The starting design is an antibody Fv modelled against a mostly helical surface of a CARD domain-containing protein from Myripristis murdjan.

Target sequence: DKKLRAARTAFINRTSRPVLDALLDELLKLKIINNREMETVRAQPRTEKAQELIDMVINKGAAASSLMITVFCELDPFLSTELNISFYLVLVLQTVPSL

Starting design: VH: EVQLQESGPSLVKPSQTLSLTCSVTGDSLTSGSWNWIRKFPGNKLEYMGYISGAGVIAYNPSLKSRISITRDTSKNQYYLQLNSVTTEDTATYYCARLRLGSPDHYWGQGTTLTVSS VL: DVLMTQTPLSLPVSLGDQASISCRSSQSLVFVDGSNALEWYLQKPGQSPKLLIYKASERASGVPDRFSGSGSGTDFTLKISRVEAEDLGVYYCFQLRHTPRTFGAGTKLELK

A model of the two together, with the target as the first chain:
Amino acid sequence: DKKLRAARTAFINRTSRPVLDALLDELLKLKIINNREMETVRAQPRTEKAQELIDMVINKGAAASSLMITVFCELDPFLSTELNISFYLVLVLQTVPSL
Amino acid sequence: EVQLQESGPSLVKPSQTLSLTCSVTGDSLTSGSWNWIRKFPGNKLEYMGYISGAGVIAYNPSLKSRISITRDTSKNQYYLQLNSVTTEDTATYYCARLRLGSPDHYWGQGTTLTVSS
Amino acid sequence: DVLMTQTPLSLPVSLGDQASISCRSSQSLVFVDGSNALEWYLQKPGQSPKLLIYKASERASGVPDRFSGSGSGTDFTLKISRVEAEDLGVYYCFQLRHTPRTFGAGTKLELK
């Protein structure tokens, strides 16, 4: 809903290209995304890359979202702190449908 | 397997800049977090700071005016500089790859650096 | 900065004893997924710190089951059910929830 859309919007608008690229590399290592998904998303301009990355991870479910949040918190501790409660709400909404 | 090794001088004079290198094999610096920790005489550990795989840097505020952490991804090395050292900076310095929420942690062997006139 | 208070600072034991080390943080270490971002390390003389426990209660690979971690929020405990000679050294708690990451002062486990 509104808080979920705000968290998604903030991630898209504020996450830097180096953070997005590092996040993609980690998600590939964790096998949350595959090589085709990585190549498709990595080639896009920053804003589209961020949008497709967060939407792709949300669609993969609660476990994928939780791992993305953990990796994001390590890669950019300052921005992730600002987004922390909003990301938790995203995780909670995904967990209910997966059960 | 990820391996880290510290290198640099073993002796630095007061007021000078301490400079250390961490050489990394088995993983790329562009993922994870790359940390500096030191152990003082008396077995006290101090977390100094890290540079993330994205290049974002977080320092211990007690060191903020003196510390610099940088990297060279083409050499797979990251670096510690500590300015204006005193004898209180005498310690064993460790580089470490730490990972939040995971047992996937790797430490260098440590390098002892003495600050002495 | 998050203050990590370890007690005791020195813990003399006989081999085979049970040992218990406490760590308290000045702020909650609960992460967004409900886990606790608290780790326990052992450093033996001449060696680098070795991870024993992560997420407050999860043993790292190769750590014997005589080591157990417990606690949540701000109060954490490491227990060793039967101390062996290889367990001697200095134990540290370490928090990764807040920037900067911080260590406790250490607990030296040593023979009586």

Numbering runs sequentially along each chain. Binder residues are marked heavy or light, and all others are the target's. Every structure and outcome here is computed, and none has been measured.

Heavy CDR-H1 lies against E26, K29 and E74, while CDR-H2 covers P18, V19 and the stretch from E74 to F78. CDR-H3 reaches E26, T70 and E74. Light CDR-L1 rests on T70, C73 and Y88, and light R101 forms a salt bridge with E74.

## Variant 1

Problem: In CDR-H1, heavy S31 hydrogen-bonds to E26 and K29. In CDR-H3, heavy G101 has no lasting contact. Were the binder to carry heavy S31T/G101L, how would it fare against the starting design?

Solution: It is predicted to bind better and becomes the best design so far. Heavy T31 lies against E26 and K29 without those hydrogen bonds, and heavy L101 reaches T70. Added packing may outweigh the lost polar contacts, including heavy R97's salt bridge to E26, though neither replacement is tested alone.

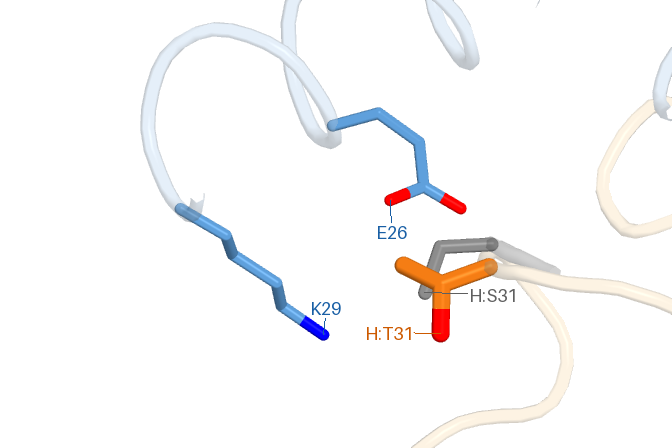
Heavy S31T beside E26 and K29, with the old side chain gray, the new one orange and target residues blue. Each close-up shows one of several predicted models, with close polar atoms joined by dashes; the text counts only contacts that most of the models share.

## Variant 2

Problem: Heavy A54 in CDR-H2 touches V19 and L75, and light R101 in CDR-L3 pairs with E74. Does heavy A54F/light R101I cost any binding?

Solution: Yes, predicted binding falls sharply, and no reliable pose emerges. The ring may crowd a small site, and isoleucine cannot form the salt bridge. Either could be responsible.

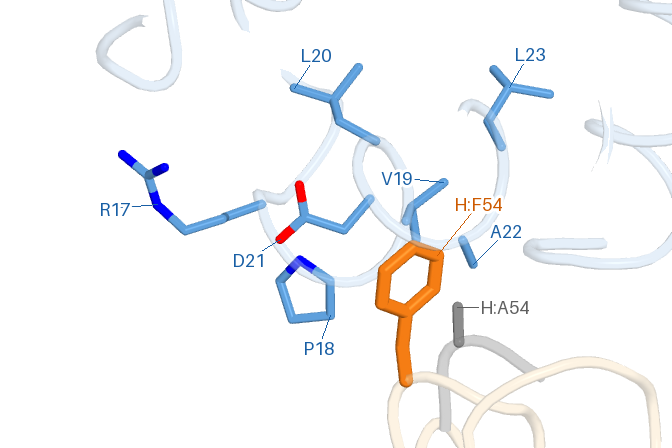
Heavy A54F near P18, V19 and A22, laid onto the earlier design's pose.

## Variant 3

Problem: Light F31 in CDR-L1 rests on T70 and C73. Does light F31N give better affinity than the best design so far?

Solution: No, predicted affinity is poorer. Asparagine finds no lasting contact, although heavy T31 gains a hydrogen bond to K29. This patch probably favors a broad nonpolar ring over a short polar amide.

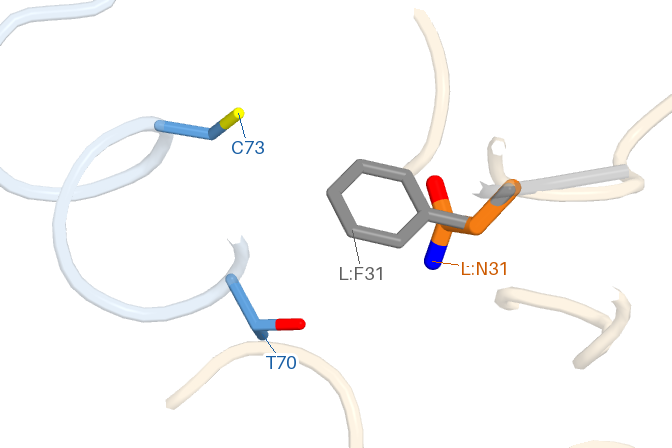
Light F31N beside T70 and C73.

## Variant 4

Problem: Heavy S52 in CDR-H2 sits against L75 and hydrogen-bonds to its backbone. How does heavy S52W look for binding?

Solution: Poor, with a large predicted decline. Tryptophan hydrogen-bonds to E26 and touches E74 and L75, but the backbone bond disappears and the pose shifts. Heavy S33 loses E74, and heavy Y50 loses P77. The bulky ring seems to make its contacts by displacing its neighbours.

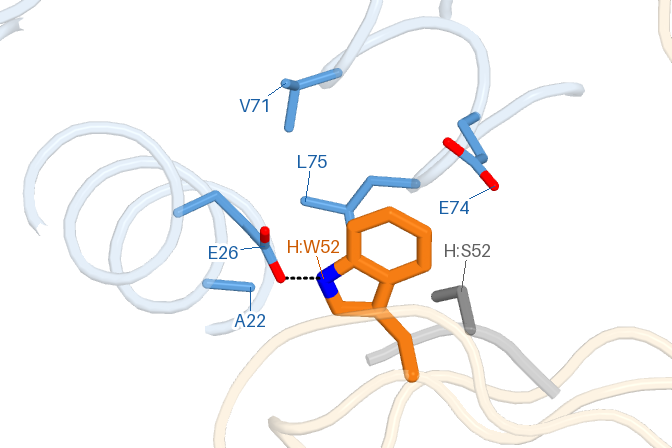
Heavy S52W among E26, E74 and L75.

## Variant 5

Problem: Heavy T31 lies against E26 and K29, heavy S33 hydrogen-bonds to E74, and light V32 grazes I69. Following heavy T31S/S33L/light V32F, how does the binder compare with the best design so far?

Solution: It is predicted to bind worse. Heavy S31 recovers its hydrogen bonds and light F32 meets I69 and Y88, but heavy L33 only brushes E74, and heavy Y50 loses its bond to that residue's backbone. Weaker engagement of E74 is a plausible cause.

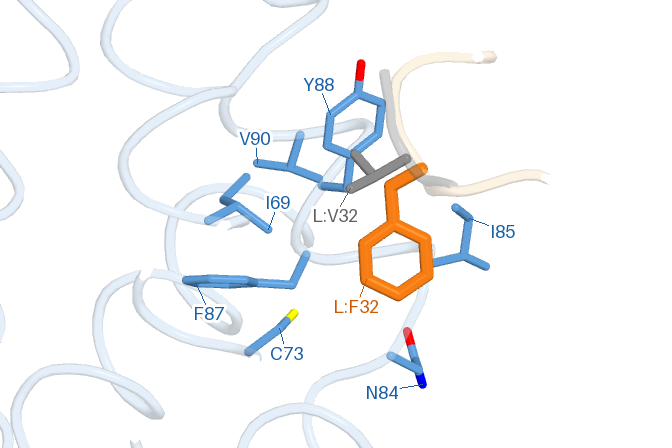
Light V32F near I69, I85 and Y88.

## Variant 6

Problem: Heavy T31 touches E26 and K29. Heavy L100 in CDR-H3 packs against T70 and E74, and its backbone hydrogen-bonds to E74. Does heavy T31S/L100R make the binder stick better?

Solution: No, modelled binding is worse. Heavy S31 bonds to K29. Heavy R100 keeps the backbone bond but loses the packing and forms no salt bridge, while heavy L101 leaves T70. Nonpolar cover may matter more here than charge, though the serine could contribute.

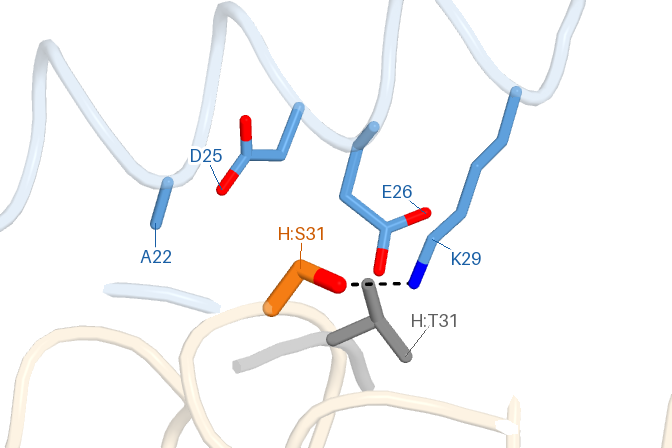
Heavy T31S beside E26 and K29.

## Variant 7

Problem: Heavy A58 in CDR-H2 touches F78. Were the binder to carry heavy A58V, how would it fare against the best design so far?

Solution: It is expected to bind better, and this variant is carried forward. Valine meets both P77 and F78, taking over the P77 contact from heavy Y50, and heavy T31 gains a hydrogen bond to K29. The extra methyl groups probably fill space beside these nonpolar rings.

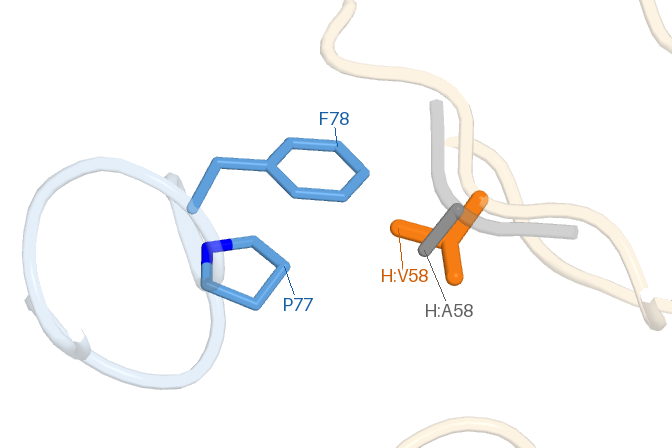
Heavy A58V beside P77 and F78.

## Variant 8

Problem: Heavy V58 now sits against P77 and F78. Does heavy V58F cost any binding?

Solution: Yes, the predicted loss is large. Phenylalanine touches only F78, leaving P77 to heavy Y50 again. Alanine has similar contacts, so they alone do not explain the drop. The site may have room for valine but not for a ring.

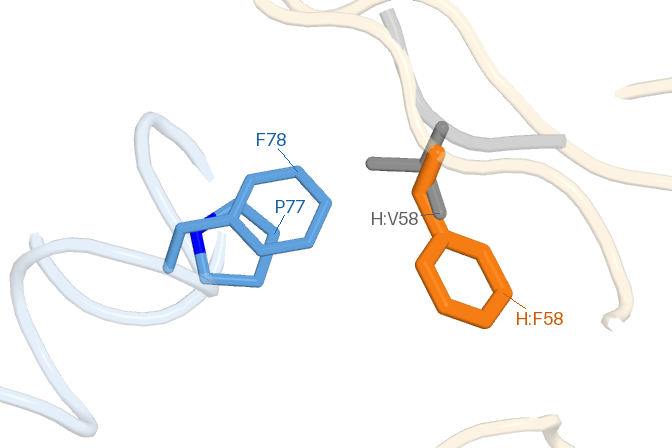
Heavy V58F beside P77 and F78.

## Variant 9

Problem: Heavy G53 in CDR-H2 grazes A22 and L75. Light F31 rests on T70 and C73, and light V32 on Y88. Does heavy G53Y/light F31Y/V32I give better affinity than the best design so far?

Solution: No, predicted affinity is much poorer. Heavy Y53 packs against A22, D25 and L75 and hydrogen-bonds to D25, and light I32 keeps Y88. However, light Y31 loses T70, and heavy T31 loses its bond to K29. Replacing glycine may strain the loop, but the contacts do not settle the cause.

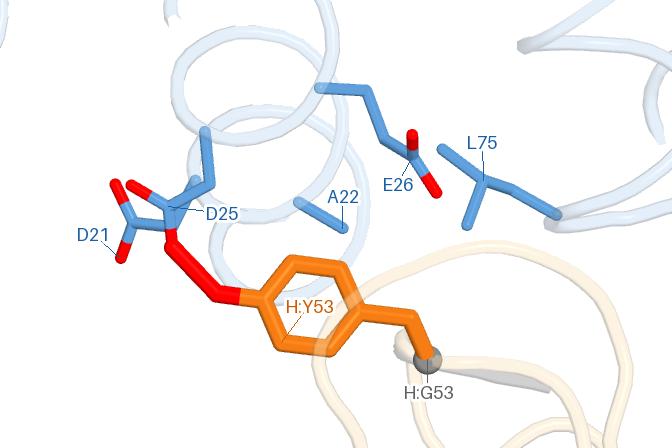
Heavy G53Y near A22, D25 and L75.

## Variant 10

Problem: Heavy V56 in CDR-H2 covers D76 and F78. Heavy L98 only brushes E74, as light D33 does Y88. How does heavy V56G/L98F/light D33N look for binding?

Solution: Poor: predicted binding deteriorates greatly, and the binder has no dependable placement. Glycine removes the side chain covering F78, and the new ring could disturb CDR-H3, but the effects cannot be separated.

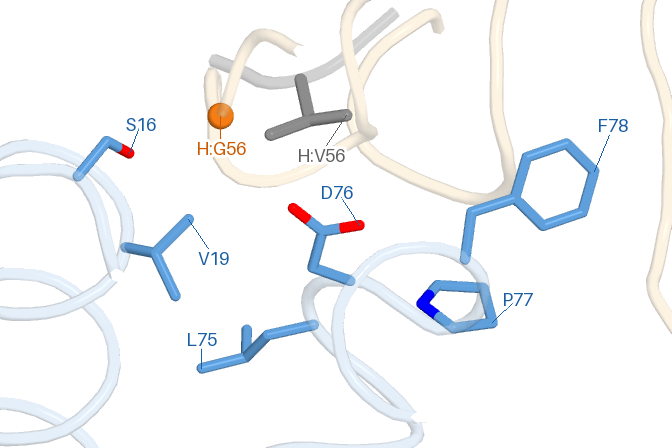
Heavy V56G near D76 and F78.

## Variant 11

Problem: Heavy Y50 and heavy S52 hydrogen-bond to the backbones of E74 and L75, respectively. Light R97 in CDR-L3 has no regular partner on the target. Following heavy Y50T/S52A/light R97Q, how does the binder compare with the best design so far?

Solution: It is predicted to bind far worse, and its pose is uncertain. Threonine is probably too short to stand in for tyrosine, and alanine has no hydroxyl, so the hold on the target's backbone may be lost.

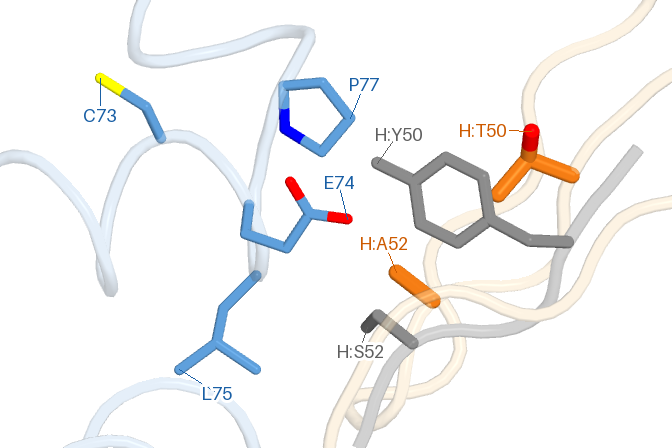
Heavy Y50T/S52A near E74, L75 and P77.

## Variant 12

Problem: Heavy S33 hydrogen-bonds to E74, and heavy G53 lies just within reach of A22 and L75. Does heavy S33H/G53F make the binder stick better?

Solution: No, computed binding is much worse, with no trustworthy pose. Both replacements put rings where very small residues approach the target, so crowding is a reasonable guess.

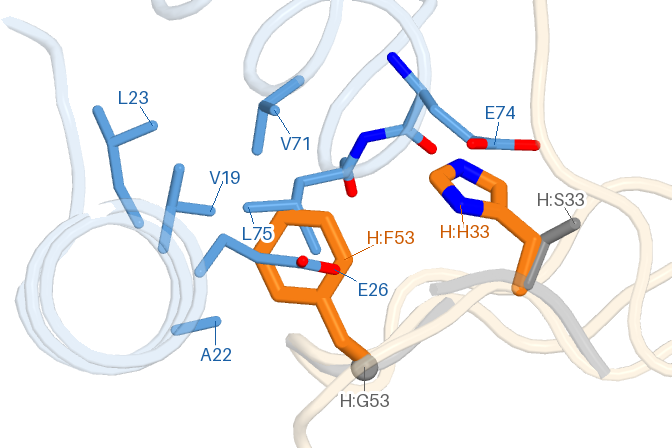
Heavy S33H/G53F near A22, E74 and L75, laid onto the earlier design's pose.

## Variant 13

Problem: Heavy A54 touches V19 and L75, heavy V56 touches D76 and F78, and light F31 touches T70 and C73. Were the binder to carry heavy A54V/V56T/light F31L, how would it fare against the best design so far?

Solution: Likely far worse, and the prediction settles on no convincing pose. Each replacement is modest, but together they add bulk by V19, put a hydroxyl by F78 and remove the ring from T70, possibly unsettling several patches at once.

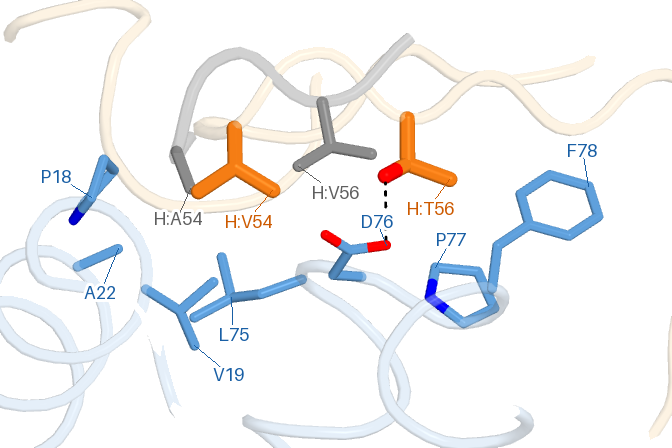
Heavy A54V/V56T near V19, D76 and F78.

## Variant 14

Problem: Heavy G32 bonds to E26 through its backbone. Heavy R99 in CDR-H3 forms a salt bridge with E26 but lies near the positive K29. Light V32 touches Y88. Does heavy G32H/R99T/light V32I cost any binding?

Solution: No, it gains predicted binding and becomes the best design so far. Heavy H32 keeps the backbone bond, packs against E26 and hydrogen-bonds to K29. Heavy T99 merely grazes E74, giving up both the salt bridge and the repulsion, while light I32 covers I85 and Y88. Any of these may help, although light V32I also appears in the much poorer variant 9.

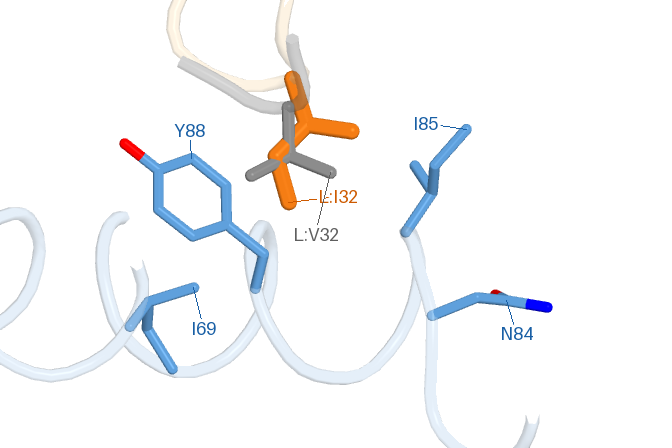
Light V32I beside I85 and Y88.

## Variant 15

Problem: Heavy L98 brushes E74, heavy L101 rests on T70, and light F31 covers T70 and C73. Does heavy L98D/L101I/light F31L give better affinity than the best design so far?

Solution: No, predicted affinity is far poorer, and no pose can be trusted. Aspartate may repel E74, while the other replacements reshape the packing around T70.

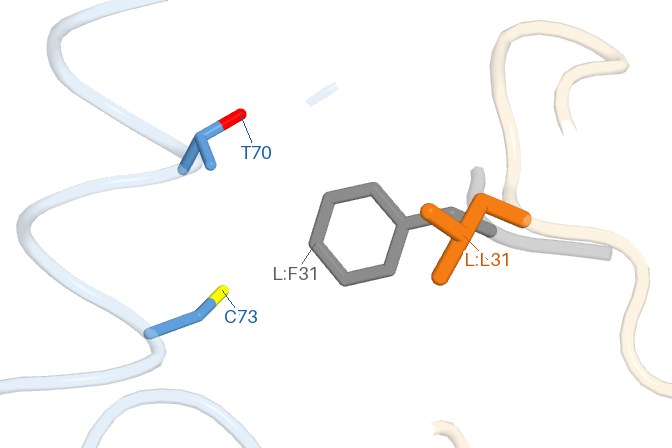
Light F31L beside T70 and C73, laid onto the earlier design's pose.

## What this target wants

Variant 14 is the best overall, carrying heavy S31T/G32H/A58V/R99T/G101L/light V32I. It is predicted to bind far better than the starting design, with a confidently modelled interface.

Final design: VH: EVQLQESGPSLVKPSQTLSLTCSVTGDSLTTHSWNWIRKFPGNKLEYMGYISGAGVIVYNPSLKSRISITRDTSKNQYYLQLNSVTTEDTATYYCARLTLLSPDHYWGQGTTLTVSS VL: DVLMTQTPLSLPVSLGDQASISCRSSQSLVFIDGSNALEWYLQKPGQSPKLLIYKASERASGVPDRFSGSGSGTDFTLKISRVEAEDLGVYYCFQLRHTPRTFGAGTKLELK

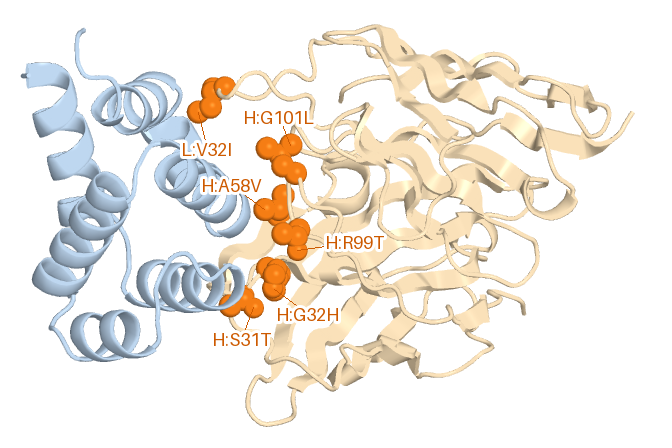
The final complex, with the target pale blue, the binder pale orange and side chains that differ from the start as orange spheres.

The predictions favor a polar hold on E74 and L75, with hydroxyls at heavy 33, 50 and 52 and a salt bridge from light R101. Around it they favor fitted nonpolar side chains: heavy L100, heavy L101 and light F31 over T70, heavy V56 and V58 over D76 to F78, heavy A54 by V19, and light I32 against I85 and Y88. At E26 and K29, heavy T31 and H32 supply packing and hydrogen bonds, and heavy D27 pairs with K29. A salt bridge to E26 appears dispensable.

The clearest things to avoid, each modelled alone, are large rings at heavy 52 and 58 and a short polar residue at light 31. Variants that enlarge heavy 33, 53 or 54, or replace heavy V56, L98 or L100, also fare worse in the predictions, though always alongside other replacements.